# Fitting a helical minibinder to an AraC-type protein from Spirosoma

The site on this AraC-type DNA-binding protein from Spirosoma poses a mixed chemical problem. Its helices expose valines, leucines and tyrosines among polar and positively charged side chains, and proline-rich loops lie alongside. A binder has to cover the greasy parts while accommodating their polar neighbours.

Target sequence: MAHSPKVVTPNRQPYALPPAPPIEDGLTPPVATEVVFLSRMYALLVQHQADPSLRVSRLAHQLGIDRKTLYRKVQRLTHLTPTELIRQYKLRRAADLLRLGYTIAQTAVLSGFKTPSHFTAVFKEYYRQTPTEFITSQGKRVGHE

Starting binder, 63 residues: DEALNIAIGYYEVIKFYQRRADRNPGDEEIRRALRAAINAFFDFLREAKDPELYERLIEAISQ

Predicted structure:
């Protein structure tokens, strides 16, 4: 073994952080300011991820913009409505928690759903399987396809 | 901590665009957005004047 003493298993997250890029001289793309806006929005989603009362109006308020502006920016940048983006975030968070072994009831609370039954319904609609089926399929999807 | 929360926000944006880029490998607009997200993240890290911020971010997202 010629590796460093820190032997790292492959990261199970497909979107691990990339290495630092070289600095690009003289480039100021318009998308950079839009990335800052999205990063601030996601920071608020992370901060309030377990809060079942987080909705578009509160997100817009905390960003200091009106709802129309939030809808316009989010749709242009993501092709999602703000409601869809919040839901997608919560459900992706929920899937991560289930993969980590949290119970369905724990996952519902930690992902900001009011009840486990509502969580199950929304999760099934998005992933085309219940949380229980999702957990079972994770054991079967150890494959390398 | 506000700096960590902002860094986590950049990480989520990178994940969002990386997933779309993986599903749409020929889409130039998505690749540009992903590159912009990565550049903005590392610009923020350099400006944050917190040499351990990247390590703290990695620790936070590995939970």
């Amino acid at each position: 073994m010629a590796h460093s003493p820190k032997v790292v298993t492959p990261n199970r997250q497909p979107y691990a952080l990339p290495p630092a890029p070289p600095i690009e001289d003289g480039l100021t793309p318009p998308v950079a300011t839009e990335v800052v806006f999205l990063s601030r929005m996601y920071a608020l989603l992370v901060q309030h991820q377990a809060d079942p009362s987080l909705r578009v109006s509160r997100l817009a308020h905390q960003l200091g913009i009106d709802r129309k502006t939030l809808y316009r920016k989010v749709q242009r940048l993501t092709h999602l409505t703000p409601t869809e983006l919040i839901r997608q975030y919560k459900l992706r968070r929920a899937a991560d928690l289930l993969r980590l072994g949290y119970t369905i009831a724990q996952t519902a609370v930690l992902s900001g759903f009011k009840t486990p039954s509502h969580f199950t319904a929304v999760f099934k609609e998005y992933y085309r399987q219940t949380p229980t089926e999702f957990i079972t399929s994770q054991g079967k999807r150890v494959g390398h396809e | 901590d506000e700096a960590l929360n902002i860094a986590i926000g950049y990480y989520e944006v990178i994940k969002f665009y990386q997933r779309r880029a993986d599903r749409n490998p020929g889409d130039e607009e998505i690749r540009r957005a992903l590159r912009a997200a990565i550049n903005a993240f590392f610009d923020f890290l350099r400006e944050a004047k917190d040499p351990e911020l990247y390590e703290r971010l990695i620790e936070a997202i590995s939970q």

Every structure and binding effect here is a computer prediction, with nothing measured. Each variant is built from the best design so far, the incumbent, and compared with it. Replacements are always in the binder.

## Isoleucine in place of Lys15, phenylalanine in place of Arg46

Problem: What happens when two positive side chains turn hydrophobic?

Solution: The variant ranks far lower. In the incumbent, Lys15 rests against target Tyr15, and Arg46 grazes target Ile23. The model cannot place the variant with confidence, so neither replacement can be singled out.

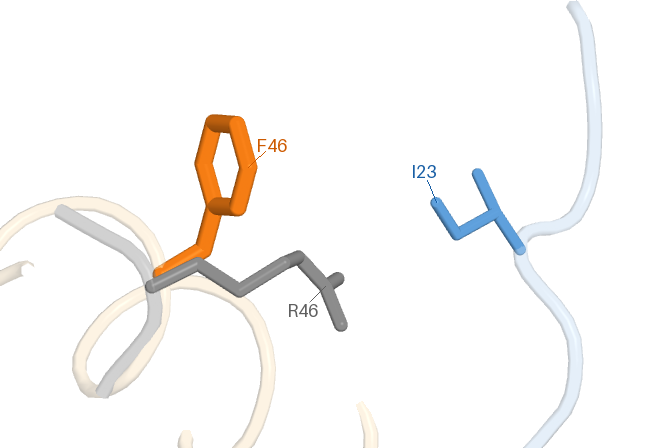
Phenylalanine (orange) in place of Arg46 (gray), overlaid on the earlier pose near target Ile23 (blue). These views use one predicted model apiece and draw its polar contacts as dashes; the text goes by what most predictions agree on, which may be fewer bonds.

## Arginine in place of Phe42

Problem: Can the second helix trade a ring for a charge?

Solution: Yes, this variant ranks higher and becomes the incumbent. The phenylalanine lay against target Ala20, whereas arginine reaches target Ile23, and binder Ala36 gains contact with target Pro29. A long, flexible side chain may suit this loop, packing with its stem while its charge stays in water.

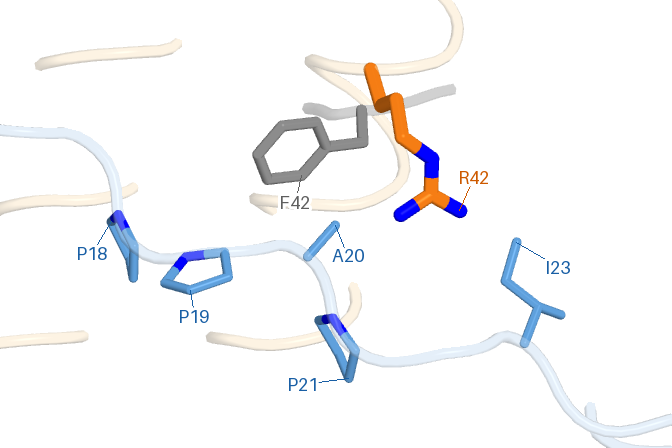
Arginine in place of Phe42, beside target Ala20, Pro21 and Ile23.

## Leucine in place of Ala33, methionine in place of Ala37

Problem: How do larger side chains fare on neighbouring turns of the second helix?

Solution: By the model, binding becomes much less likely. Ala33 had brushed target Val31 and Ala37 had packed against target Val35, but now no reliable pose emerges. Crowding by either replacement is a plausible cause.

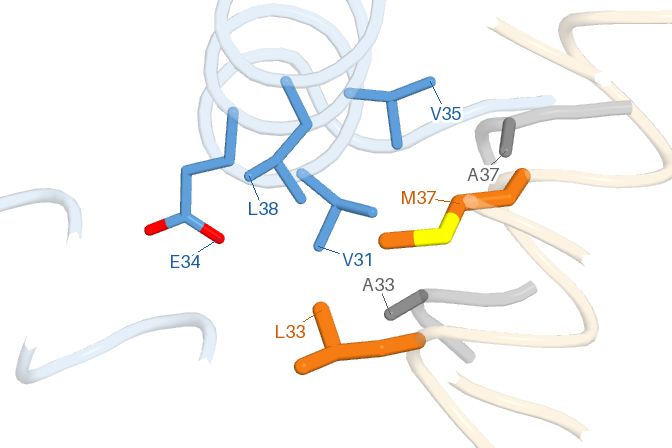
Leucine in place of Ala33 and methionine in place of Ala37, with target Val31, Glu34, Val35 and Leu38.

## Phenylalanine in place of Glu55

Problem: What does a ring do on the third helix?

Solution: It ranks lower. Neither side chain touches the target consistently, yet binder Tyr11, Ala36 and Ile38 lose their hold on target Leu17, Pro29 and Pro18, respectively. The local contacts do not explain these losses.

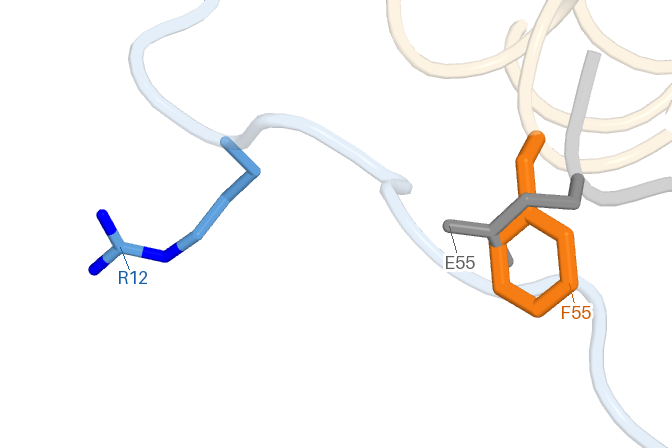
Phenylalanine in place of Glu55, with target Arg12.

## Phenylalanine in place of Tyr10

Problem: Does removing a hydroxyl from the first helix matter?

Solution: It does, and the variant ranks higher, taking over as incumbent. The ring keeps target Val35 and Ser39 and adds Val36, probably because a purely nonpolar ring settles more easily among valines. The pose shifts, and binder Arg42, though carried forward, leaves target Ile23.

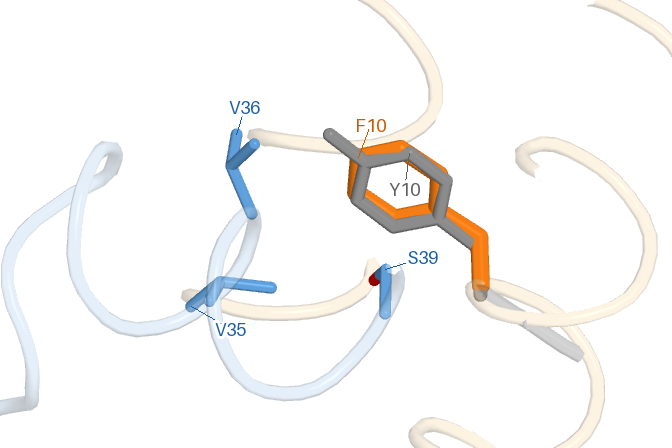
Phenylalanine in place of Tyr10, against target Val35, Val36 and Ser39.

## Glycine in place of Ala37

Problem: What follows from deleting a methyl group?

Solution: The model finds this variant less likely to bind. Both residues only skim target Val35, but the binder moves, separating its Phe10 from target Val36 and its Glu12 from target Val46. Glycine may loosen a helix that alanine steadies.

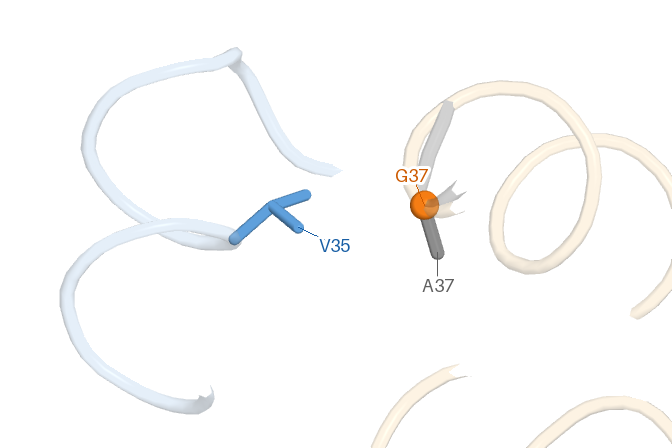
Glycine in place of Ala37 near target Val35, with the old binder overlaid on the new pose.

## Serine in place of Phe16

Problem: Can a small polar residue stand in for this ring?

Solution: No, it ranks far lower. Phenylalanine covered target Thr78 and Leu80, while serine, in a shifted pose, only brushes target Tyr42 and Arg92. Binder Glu12 picks up target Tyr89, which apparently cannot repay the lost hydrophobic packing.

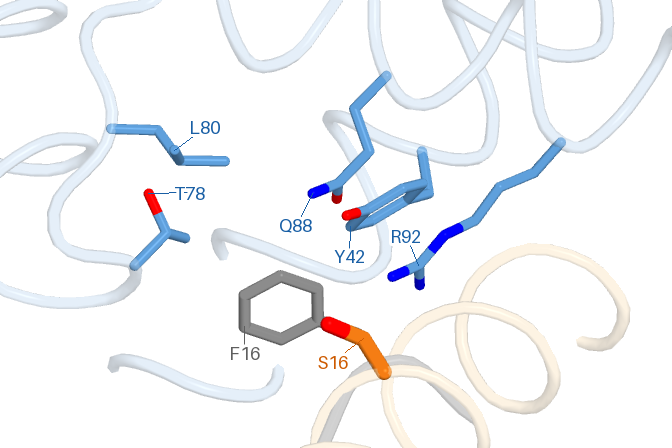
Serine in place of Phe16, with target Tyr42, Thr78, Leu80 and Arg92.

## Leucine in place of Tyr17

Problem: Will an aliphatic side chain serve here?

Solution: Predicted binding becomes far less likely. Tyrosine packs against target Leu38 and hydrogen-bonds to the backbone of target Leu77. Leucine is shorter and has no hydroxyl, which may be why the model finds no convincing placement.

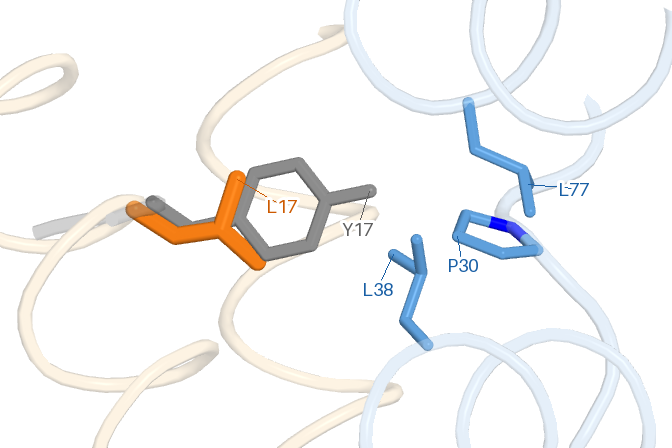
Leucine in place of Tyr17, overlaid on the earlier pose near target Pro30, Leu38 and Leu77.

## Alanine in place of Gly9, tyrosine in place of Ala37

Problem: What if two small residues grow together?

Solution: The pair ranks much lower. Gly9 had lightly touched target Ser39, Tyr42 and Ala43, and Ala37 had grazed target Val35. The variant has no dependable pose, and either replacement could be pushing the proteins apart.

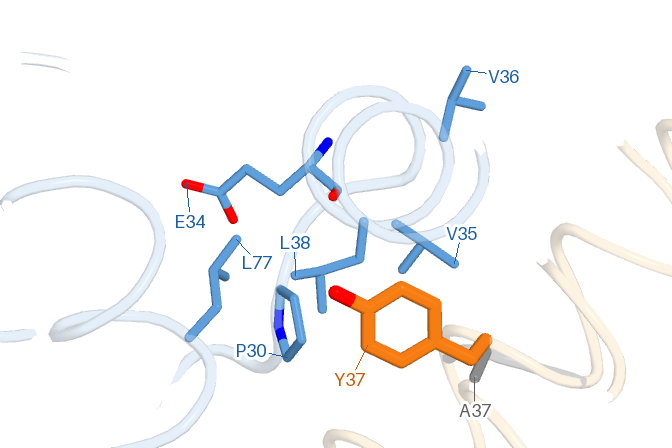
Tyrosine in place of Ala37, overlaid on the earlier pose near target Glu34, Val35 and Leu38.

## Glutamate in place of Phe16

Problem: How does a negative charge fare at this position?

Solution: Far down the ranking is where it lands. The pose changes, glutamate forms a salt bridge with target Arg92, and binder Arg20 packs on target Thr78. But the ring's contacts with target Thr78 and Leu80 are gone. As with serine, the missing nonpolar bulk seems decisive.

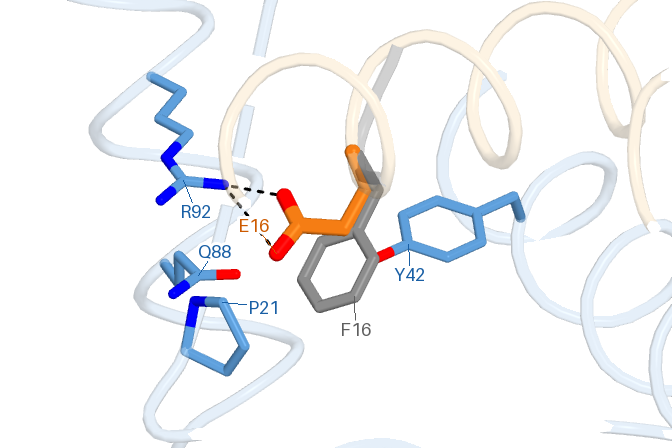
Glutamate in place of Phe16 near target Tyr42, Gln88 and Arg92, with the old binder overlaid on the new pose.

## Lysine in place of Arg32, glycine in place of Ala40

Problem: What do two modest trims to the second helix change?

Solution: The ranking is about level, so the incumbent stays. Lysine keeps target Pro29 but loses arginine's packing and backbone hydrogen bond with target Leu27, and glycine gives up target Val35. As the binder shifts, its Tyr17 gains target Leu27 and Pro30, perhaps offsetting those losses.

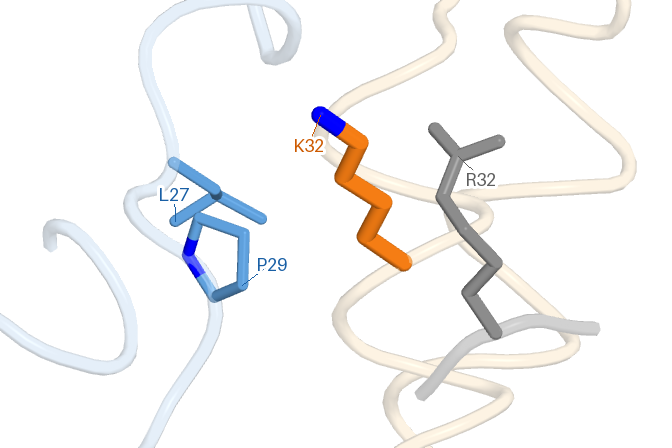
Lysine in place of Arg32, beside target Leu27 and Pro29.

## Leucine in place of Ile6, histidine in place of Glu12

Problem: How does the first helix respond to a moved branch and a new ring?

Solution: The variant ranks higher, and both replacements are carried forward. Isoleucine only skimmed target Ser39 and Ala43, whereas leucine packs against Ser39 and Arg40. Histidine keeps glutamate's contact with target Tyr42 but drops Val46. In the adjusted pose, binder Phe16 also reaches target Leu85. Closer packing may explain the gain, though the credit cannot be divided.

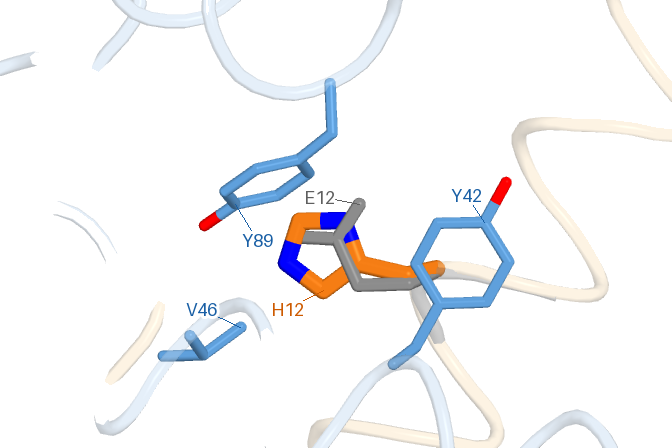
Histidine in place of Glu12 near target Tyr42, Val46 and Tyr89, with the old binder overlaid on the new pose.

## Isoleucine in place of Tyr17

Problem: Does a beta-branched side chain suit this position?

Solution: No, the model rates binding as much less likely. Isoleucine makes no lasting contact, forfeiting target Leu38 and the hydrogen bond to Leu77. The second helix slides from target Pro30 toward Val31 and Val35. Together with the leucine result, this suggests that tyrosine's reach, hydroxyl or both matter.

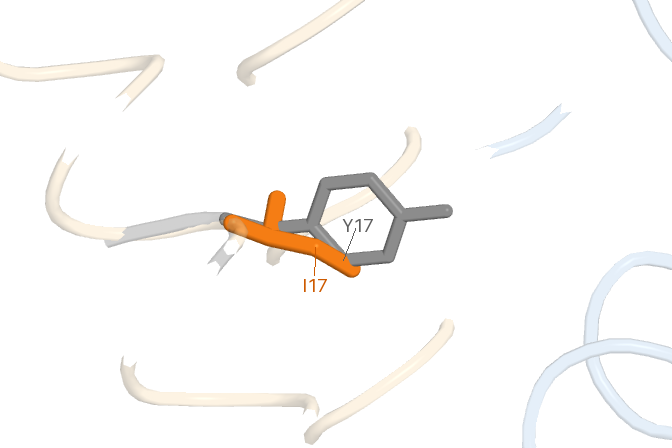
Isoleucine in place of Tyr17, with the old binder overlaid on the new pose and no target residue near enough to draw.

## Tryptophan in place of Leu6

Problem: What does the largest side chain do here?

Solution: It ranks far lower. Tryptophan retains target Ser39 and Arg40 and adds Leu17, Pro18 and Val36. However, the binder shifts: despite some new contacts elsewhere, its Phe10 loses target Val36, and its Ala33 and Ala36 lose target Pro30. The bulky ring seems to gain its packing at the expense of the overall fit.

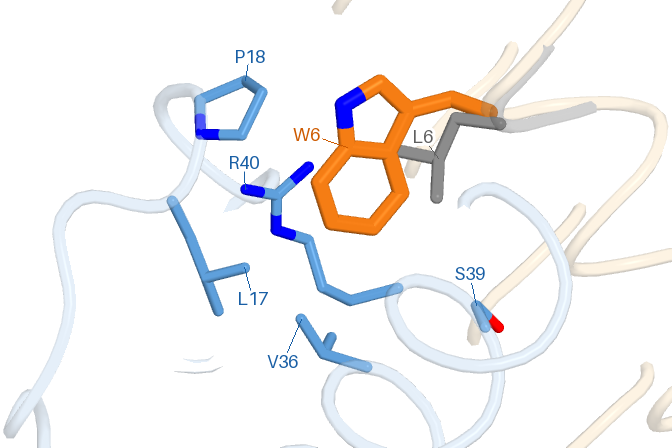
Tryptophan in place of Leu6 among target Leu17, Pro18, Val36, Ser39 and Arg40, with the old binder overlaid on the new pose.

## Arginine in place of Ile38

Problem: What happens when this hydrophobic residue becomes charged?

Solution: The rank hardly changes, and the incumbent is kept. Isoleucine rested on target Leu17, while arginine finds no regular partner in the shifted pose. That loop contact appears dispensable.

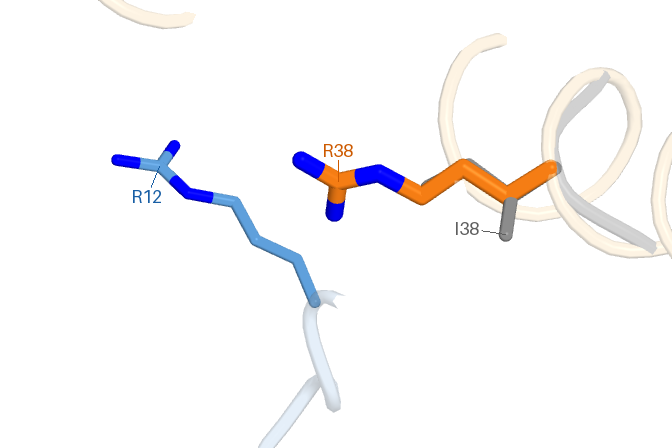
Arginine in place of Ile38 near target Arg12, with the old binder overlaid on the new pose.

## Leucine in place of Glu28, phenylalanine in place of Ala37

Problem: How do two added hydrophobic residues affect the second helix?

Solution: This variant is less likely to bind, by the model. Leucine packs against target Glu24, removing a close pairing of negative charges. Phenylalanine covers target Val35 and Leu38, where alanine only grazed Val35. Yet binder Phe10 loses target Val36, and binder Val13 loses target Ser39. The ring may prop the first helix away, although its effect is not isolated.

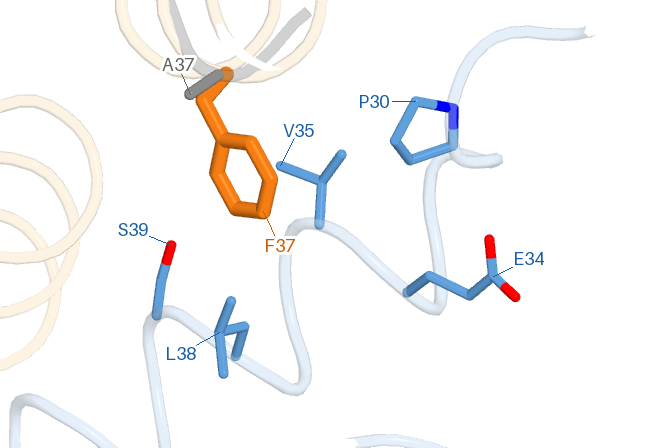
Phenylalanine in place of Ala37, with target Glu34, Val35 and Leu38.

## The final design

The best design carries leucine in place of Ile6, phenylalanine in place of Tyr10, histidine in place of Glu12 and arginine in place of Phe42. It ranks far higher than the start, with a confidently predicted interface.

Final sequence: DEALNLAIGFYHVIKFYQRRADRNPGDEEIRRALRAAINAFRDFLREAKDPELYERLIEAISQ

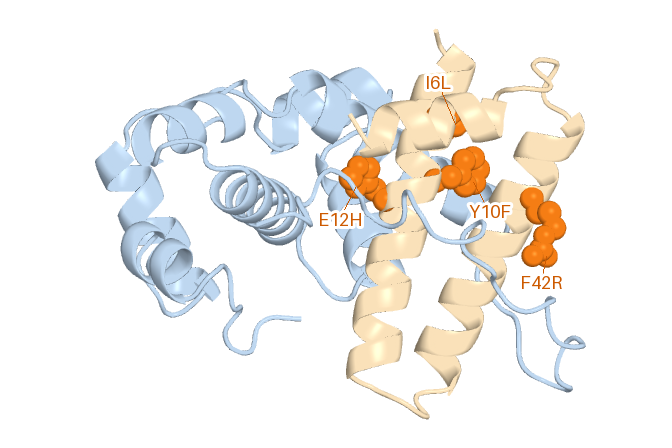
The final complex, with the target pale blue, the binder pale orange and the changed side chains as orange spheres.

## What this target wants

The predictions favor an interface carried by the binder's first helix. Phe10 offers a nonpolar ring to target Val35, Val36 and Ser39, and Val13 sits against target Leu38, Ser39 and Tyr42. Phe16 supplies hydrophobic bulk to target Thr78, Leu80 and Leu85, while Tyr17 combines packing on target Leu38 with a hydrogen bond to the Leu77 backbone. Binder Leu6 and His12 are favored as a pair.

On the second helix, the model prefers arginine to phenylalanine at position 42 and tolerates it at 38. Alanine looks safest at 37: glycine ranks lower, as does every variant with a larger residue there, though each of those includes another replacement.

The predictions argue against serine or glutamate at binder position 16, aliphatic substitutes at 17, tryptophan at 6 and phenylalanine at 55. On this surface, a new contact or salt bridge is unlikely to help if it costs the first helix its fit.